The starting design is a helical minibinder of 94 residues with no well-defined position on its target, an AraC family ligand binding domain-containing protein from a Candidatus Bathyarchaeota archaeon. All structures and binding outcomes here are computer predictions, not measurements.

Target: MSAKDTEKIGCWEAHLGSHLKVIASGERMTLIQSVIRSGSKIPPQSHPHEQITFCLQGEAIFRIGRETFQIKKGYSLIIPPNIMHSGMAIGNQEYLSVEAFSTPRQDLLRGEFKPTGSR

Starting design: NDEELLEEIAQMFDDGFFDSIDQMLEASKNASPRDRERLERELEDFLEDFVEEFENFLRNGGGGPRRRRRLRRILRRLRRVLRRVRRLRRRRRR

Structure prediction before any mutation:
Amino acid sequence: MSAKDTEKIGCWEAHLGSHLKVIASGERMTLIQSVIRSGSKIPPQSHPHEQITFCLQGEAIFRIGRETFQIKKGYSLIIPPNIMHSGMAIGNQEYLSVEAFSTPRQDLLRGEFKPTGSR
Amino acid sequence: NDEELLEEIAQMFDDGFFDSIDQMLEASKNASPRDRERLERELEDFLEDFVEEFENFLRNGGGGPRRRRRLRRILRRLRRVLRRVRRLRRRRRR
Repeated sequence: MSAKDTEKIGCWEAHLGSHLKVIASGERMTLIQSVIRSGSKIPPQSHPHEQITFCLQGEAIFRIGRETFQIKKGYSLIIPPNIMHSGMAIGNQEYLSVEAFSTPRQDLLRGEFKPTGSR
Repeated sequence: NDEELLEEIAQMFDDGFFDSIDQMLEASKNASPRDRERLERELEDFLEDFVEEFENFLRNGGGGPRRRRRLRRILRRLRRVLRRVRRLRRRRRR
């Protein structure tokens, strides 16, 4: 078992102005960090993994299924499995969050990211 | 405040948004029938809510003429995609 400085983990651009990195992945969960430039979008997507998002900085709007949420620092969201969601960073600060997934995001661990939902 | 939130939501519907939906539908052709049906169902539900929300806003007289024109343009694109998804699905999901 180990602890890692997330600042030393490389990231990749998932979509224009949207970067993510896998900061930890264990037997049952994956944790990622997302950084999204203000005005940049999170394209519509779904995945079989349950997702919990916690906002550390900035603001965003998320559409999750039929509901819309405006979130900012200190807010959390739950995205149920297979529910379509999208979003956008808003305001004048970049958006920073961590997202936990159950089960592990094998697609992200392999360096594969697709705007479409996972299998 | 509600007008401001709707304006932020409307900004999500750029070409990238619709391109992502096109890519999802194209990729789904290689998915199992069950996964393809699930994607189409979730897309239909997702799009219907946006259409209803924007229709309600326009019906209630919100925003100025420029904002209403932009929302009508977005609404036309959303309805076009929604009709395509519905053609791919069975009627009982309506």

## Step 1: Positions 11 and 46

Problem: Neither Gln11 in binder helix 1 nor Phe46 in helix 3 has a reliable contact. What do Gln11Met and Phe46Tyr do?

Solution: Computed binding goes up sharply, and both mutations enter the running best. Met11 rests on target Met88. Tyr46 lies against target Arg63, Gly65, Met84 and His85, hydrogen-bonding to Ser86 and the backbones of Arg63 and Ser86. Its hydroxyl may anchor the binder, though either mutation could contribute.

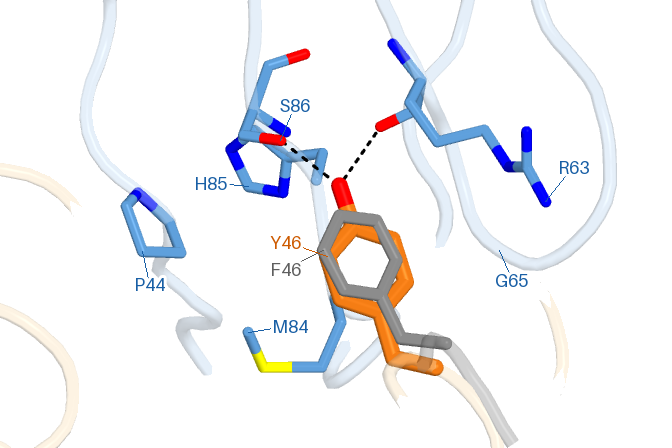
Phe46Tyr near target Arg63, Met84 and Ser86, with the old side chain gray, the new orange and the target blue. These views use one predicted model apiece and draw its polar contacts as dashes; some don't hold up in repeat predictions, and the text doesn't count them.

## Step 2: Positions 17 and 21

Problem: Phe17 and Ile21 in helix 2 both touch target Pro44. What follows from Phe17Gln with Ile21Leu?

Solution: The modelled interaction gets much weaker, and the binder loses its defined position. Polar glutamine may cover proline poorly, though leucine's shape could also matter.

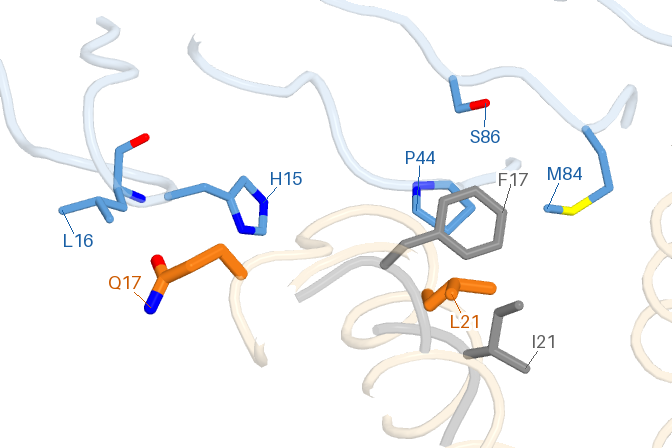
Phe17Gln and Ile21Leu overlaid on the earlier pose near target Pro44.

## Step 3: Positions 43 and 50

Problem: In helix 3, Leu43 meets target Met84 and Phe50 meets target Arg63. How do Leu43Ile and Phe50Tyr fare?

Solution: The pair is computed to be highly unfavorable. Both contacts persist, but binder Tyr46 loses its hydrogen bond to the target's Arg63 backbone, suggesting a disturbed anchor.

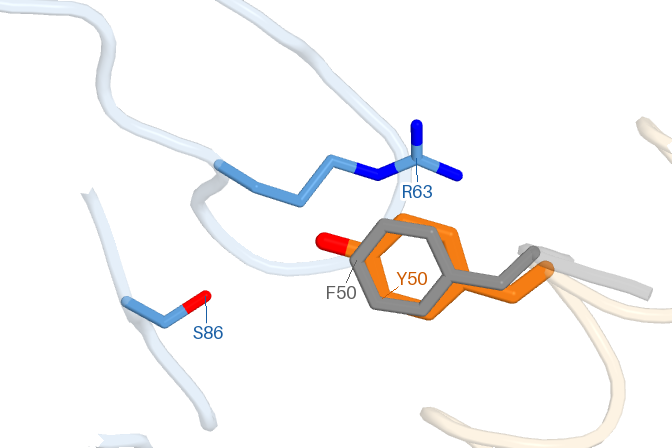
Phe50Tyr beside target Arg63 and Ser86.

## Step 4: Position 46

Problem: Tyr46 reaches target Arg63, Gly65 and Met84 through Ser86. What does Tyr46Val do?

Solution: It is predicted to weaken binding greatly, leaving no reliable placement. Valine has neither ring nor hydroxyl, so it probably sacrifices both packing and hydrogen bonds.

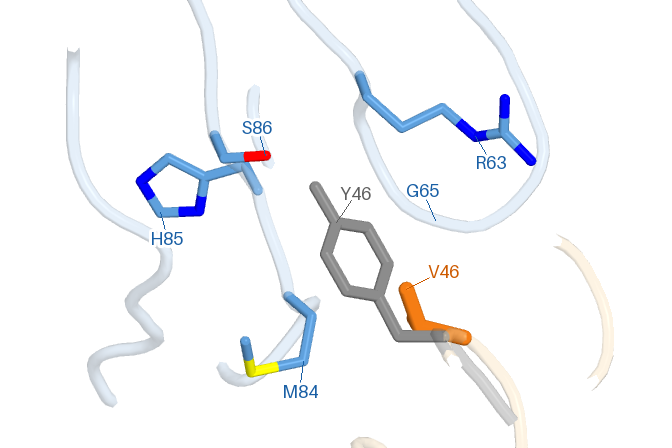
Tyr46Val overlaid on the earlier pose near target Arg63, Met84 and Ser86.

## Step 5: Positions 12 and 49

Problem: Met12 in helix 1 touches target Ile61, Ser86 and Gly87, while Asp49 forms a salt bridge with target Arg66. What about Met12Val with Asp49Thr?

Solution: Computed binding goes down. Val12 reaches only target Gly87. Thr49 still touches target Arg66 and hydrogen-bonds to Arg63, but lacks a charge. Either lost reach or the lost salt bridge could be responsible.

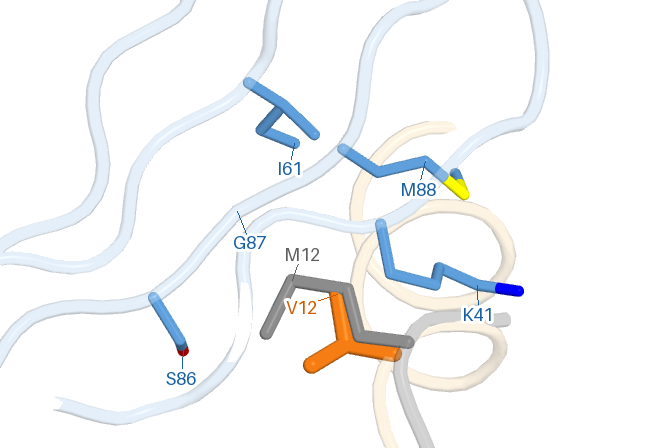
Met12Val near target Ile61, Ser86 and Gly87.

## Step 6: Positions 12 and 42

Problem: Met12 rests on target Ile61, Ser86 and Gly87, and Glu42 in helix 3 grazes target Asn82 through Met84. What do Met12Ile and Glu42Trp do?

Solution: The modelled interaction gets far weaker, with no settled pose. Branched isoleucine or bulky tryptophan may fit badly.

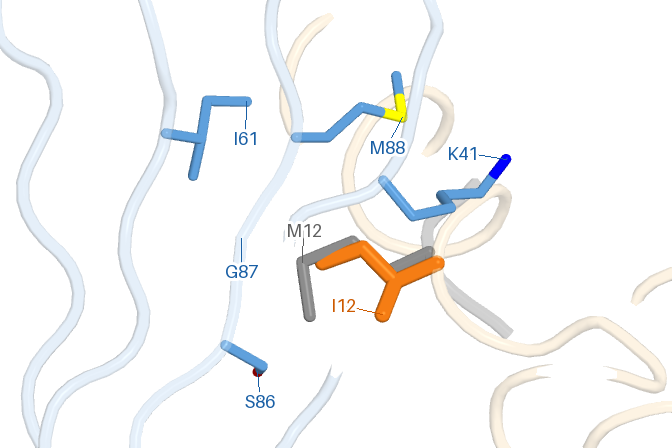
Met12Ile near target Ile61, Ser86 and Gly87.

## Step 7: Tyrosines at 12 and 42

Problem: With Met12 and Glu42 making those same contacts, how do Met12Tyr and Glu42Tyr fare?

Solution: Together they are computed to be strongly unfavorable, and placement again becomes uncertain. One or both sites may lack room for a ring.

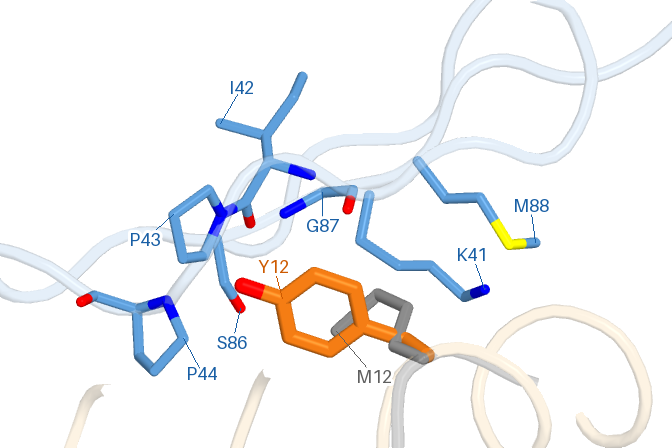
Met12Tyr overlaid on the earlier pose near target Ser86, Gly87 and Met88.

## Step 8: Position 43

Problem: Leu43 lies against target Met84. What does Leu43Ile do alone?

Solution: Computed binding goes up, and the mutation joins the running best. Ile43 touches the same methionine, so the contacts leave the gain unexplained. The result points to Phe50Tyr as the likely liability in step 3.

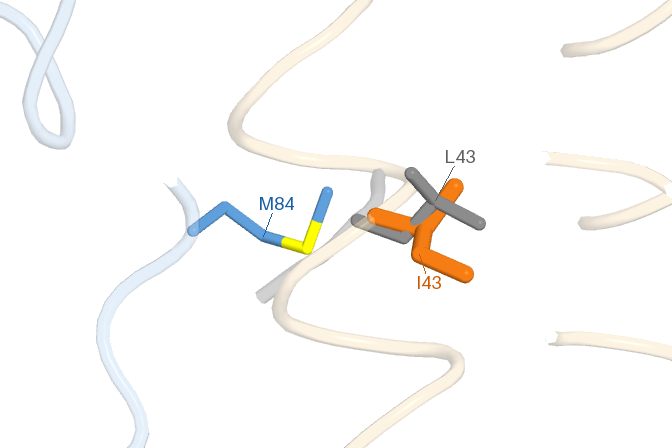
Leu43Ile beside target Met84.

## Step 9: Positions 14 and 38

Problem: Asp14, in a binder loop, forms a salt bridge with target Lys41, and Arg38 in helix 3 touches target Asn82. What follows from Asp14Asn with Arg38Glu?

Solution: The pair is predicted to weaken binding severely. Both new residues only brush their partners. Neutral asparagine cannot keep the salt bridge, a plausible cause, although the charge reversal at 38 may contribute.

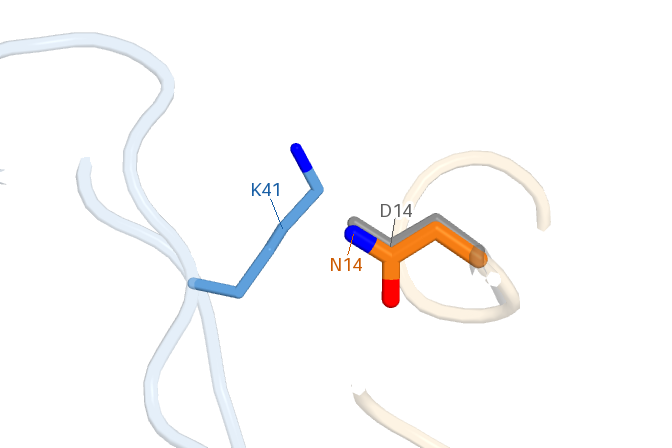
Asp14Asn beside target Lys41.

## Step 10: Position 7

Problem: Glu7 in helix 1 has no lasting target contact. What does Glu7Leu do?

Solution: Computed binding is essentially unchanged, and the running best stays. Leu7 also finds no partner, and binder Met12 loses contact with target Ser86 at no evident cost.

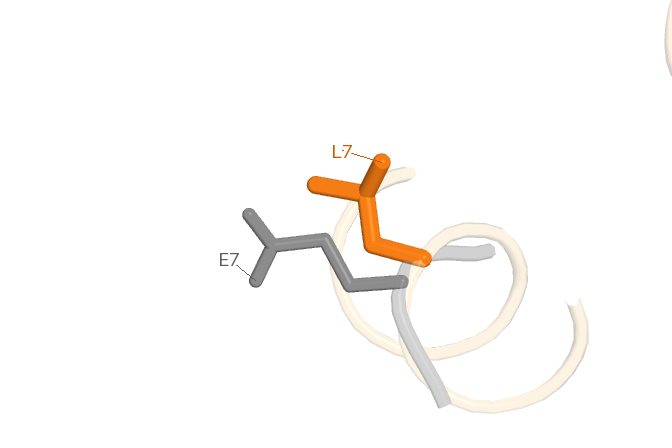
Glu7Leu, with no target residue close enough to draw.

## Step 11: Position 9

Problem: Ile9 in helix 1 rests on target Thr68. How does Ile9Val fare?

Solution: The modelled interaction holds about steady, and Ile9 is retained. Valine only skims target Ile61 and Thr68, suggesting this contact contributes little.

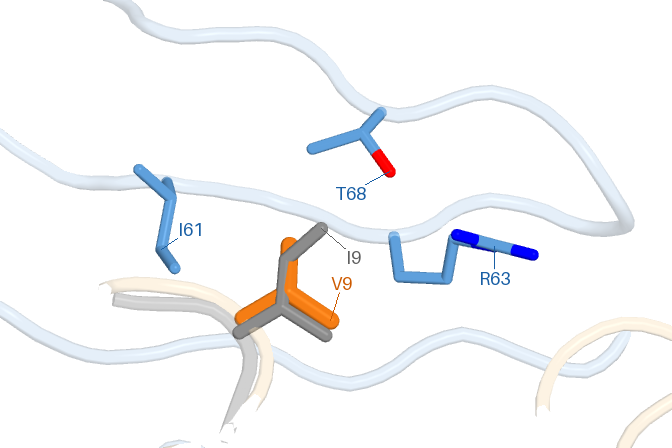
Ile9Val near target Ile61 and Thr68.

## Step 12: Positions 24 and 53

Problem: Met24 in helix 2 touches target Gln45 and Met84, and Glu53 in helix 3 forms a salt bridge with target Arg63. What about Met24Phe with Glu53Asn?

Solution: Computed binding drops steeply, and no dependable pose remains. A rigid ring at 24, the missing charge at 53, or both could explain it.

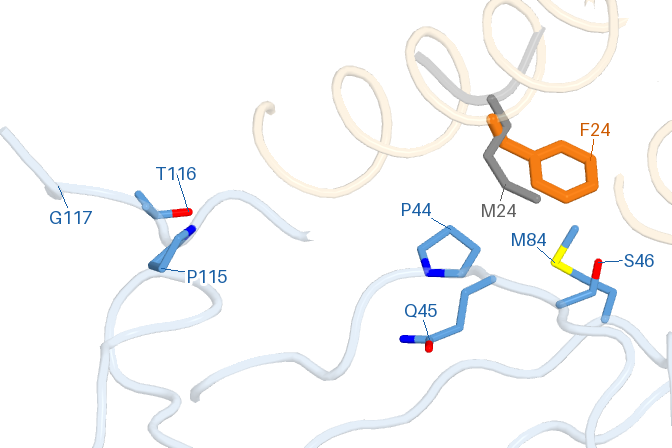
Met24Phe near target Pro44, Gln45 and Met84.

## Step 13: Positions 12 and 38

Problem: Met12 now touches target Ser86 and Gly87, and Arg38 meets target Asn82. What do Met12Gln and Arg38His do?

Solution: The combination is computed to be very unfavorable. Gln12 hydrogen-bonds to target Ser86 and touches Gly87, while His38 stays on target Asn82. Burying a polar amide may cost more than its bond repays, but histidine is not ruled out.

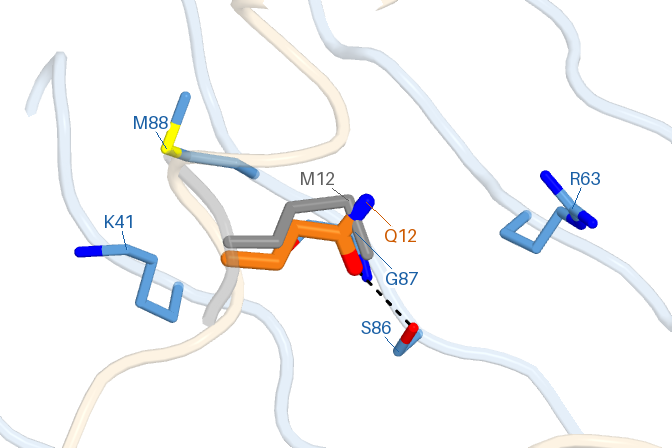
Met12Gln near target Ser86 and Gly87.

## Step 14: Position 53

Problem: Glu53 pairs with target Arg63. What follows from Glu53Arg?

Solution: The modelled interaction gets much weaker. Arg53 hydrogen-bonds to the target's Arg66 backbone but sits close to positively charged Arg63. Repulsion probably replaces attraction, even though binder Asp49 gains a salt bridge to that arginine.

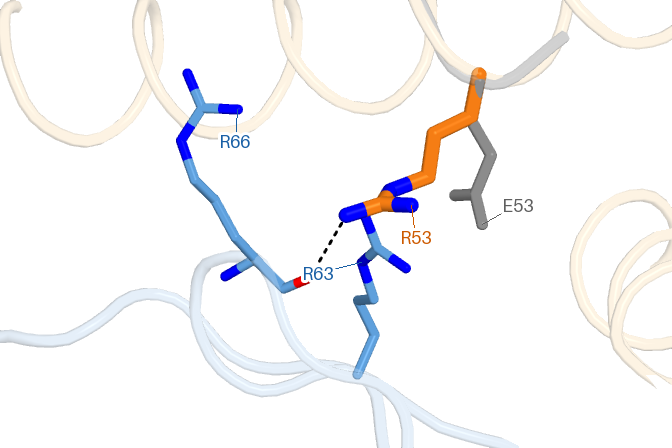
Glu53Arg near target Arg63 and Arg66.

## Step 15: Positions 8 and 10

Problem: In helix 1, Glu8 grazes target Ile61, Met88 and Ile90, while Ala10 has no steady partner. How do Glu8Leu and Ala10Glu fare?

Solution: They are predicted to strengthen binding, and both enter the running best. Leu8 settles against target Ile61 and Ile90, while Glu10 stays unengaged. Matching a nonpolar patch with leucine is the likelier reason, though neither mutation is tested alone.

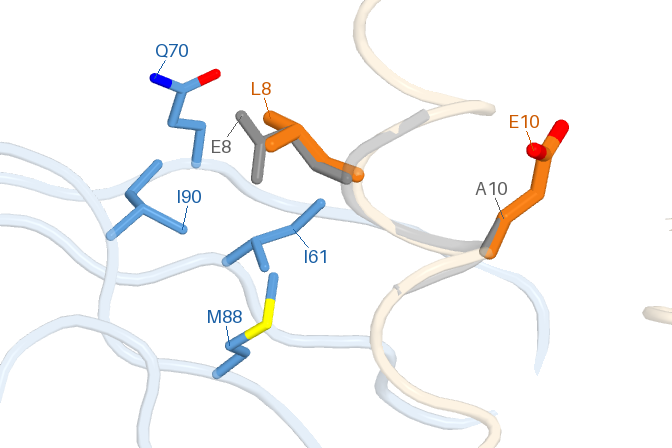
Glu8Leu and Ala10Glu, with target Ile61, Met88 and Ile90.

## Step 16: Positions 7 and 38

Problem: Glu7 lacks a partner, and Arg38 touches target Asn82. What do Glu7Leu and Arg38Gln do?

Solution: Computed binding barely moves, and neither is kept. Leu7 remains unengaged and Gln38 preserves the contact, so position 38 seems not to need a positive charge.

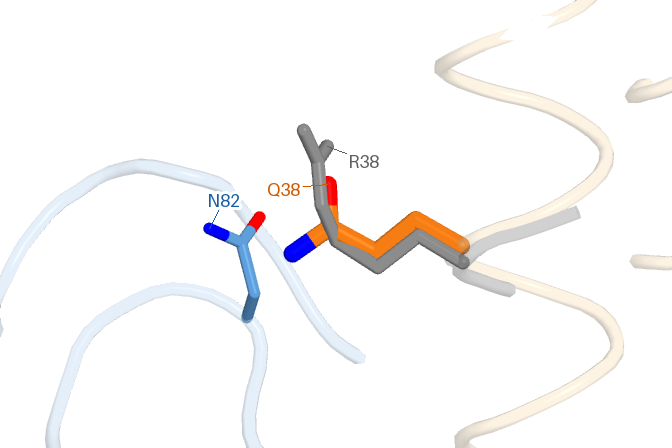
Arg38Gln beside target Asn82.

## Step 17: Positions 4 and 24

Problem: Glu4 in helix 1 has no steady contact, while Met24 rests on target Gln45 and Met84. What about Glu4Ile with Met24Gln?

Solution: The pair is computed to be unfavorable. Ile4 finds no partner. Gln24 gives up methionine's packing and, along with binder Ser20, hydrogen-bonds to the target's Pro44 backbone, apparently a poor exchange.

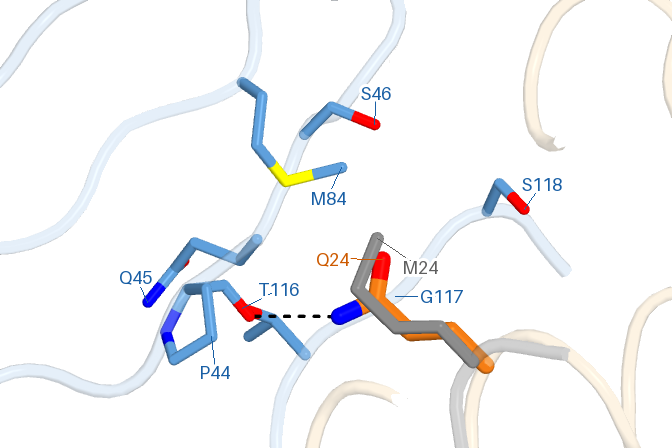
Met24Gln near target Pro44, Gln45 and Met84.

## Step 18: Positions 11 and 24

Problem: Met11 touches target Met88, and Met24 touches target Gln45 and Met84. What follows from Met11Val with Met24Gln?

Solution: Computed binding goes down. Val11 keeps its contact and adds a backbone hydrogen bond to target Lys41, while Gln24 again trades packing for a bond to target Pro44. Two losses sharing Met24Gln suggest that methionine's packing matters.

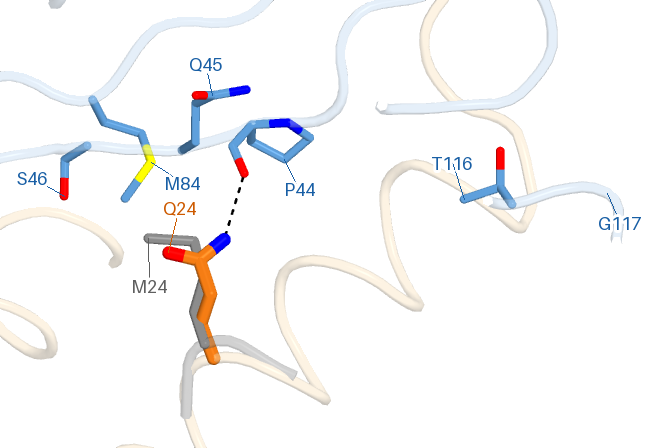
Met24Gln with target Pro44, Gln45 and Met84.

## The final design

The best design overall comes from step 15 and carries Glu8Leu, Ala10Glu, Gln11Met, Leu43Ile and Phe46Tyr. It has a well-defined modelled interface and far stronger predicted binding than the start.

Final design: NDEELLELIEMMFDDGFFDSIDQMLEASKNASPRDRERLEREIEDYLEDFVEEFENFLRNGGGGPRRRRRLRRILRRLRRVLRRVRRLRRRRRR

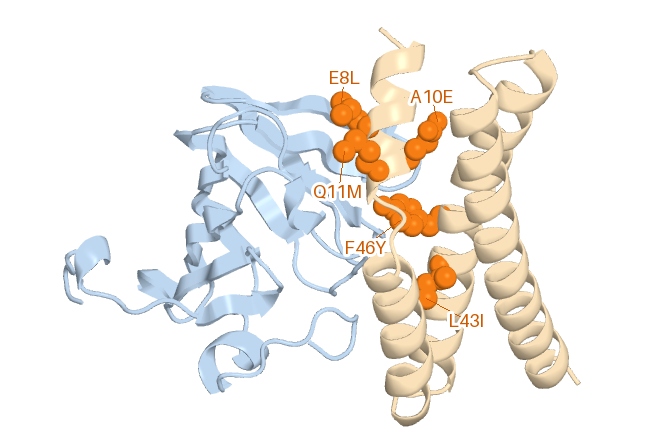
The final complex, with the target pale blue, the binder pale orange and side chains that differ from the start as orange spheres.

The predictions favor a tyrosine at binder position 46, packing and hydrogen-bonding between target Arg63 and Ser86. Around it they favor nonpolar side chains: Leu8 on target Ile61 and Ile90, Met11 on target Met88, Met12 on target Ser86 and Gly87, Phe17 and Ile21 on target Pro44, Met24 and Ile43 on target Met84, and Phe50 on target Arg63. Acidic binder residues at 14, 49 and 53 complement target Lys41, Arg66 and Arg63, respectively. Binder positions 7, 9 and 38 tolerate some change.

The predictions most clearly disfavor valine at 46 and arginine at 53. Paired mutations also caution against replacing Met12, adding a hydroxyl at 50, placing large rings at 24 or 42, removing the paired acids, or trading nonpolar packing for a new hydrogen bond.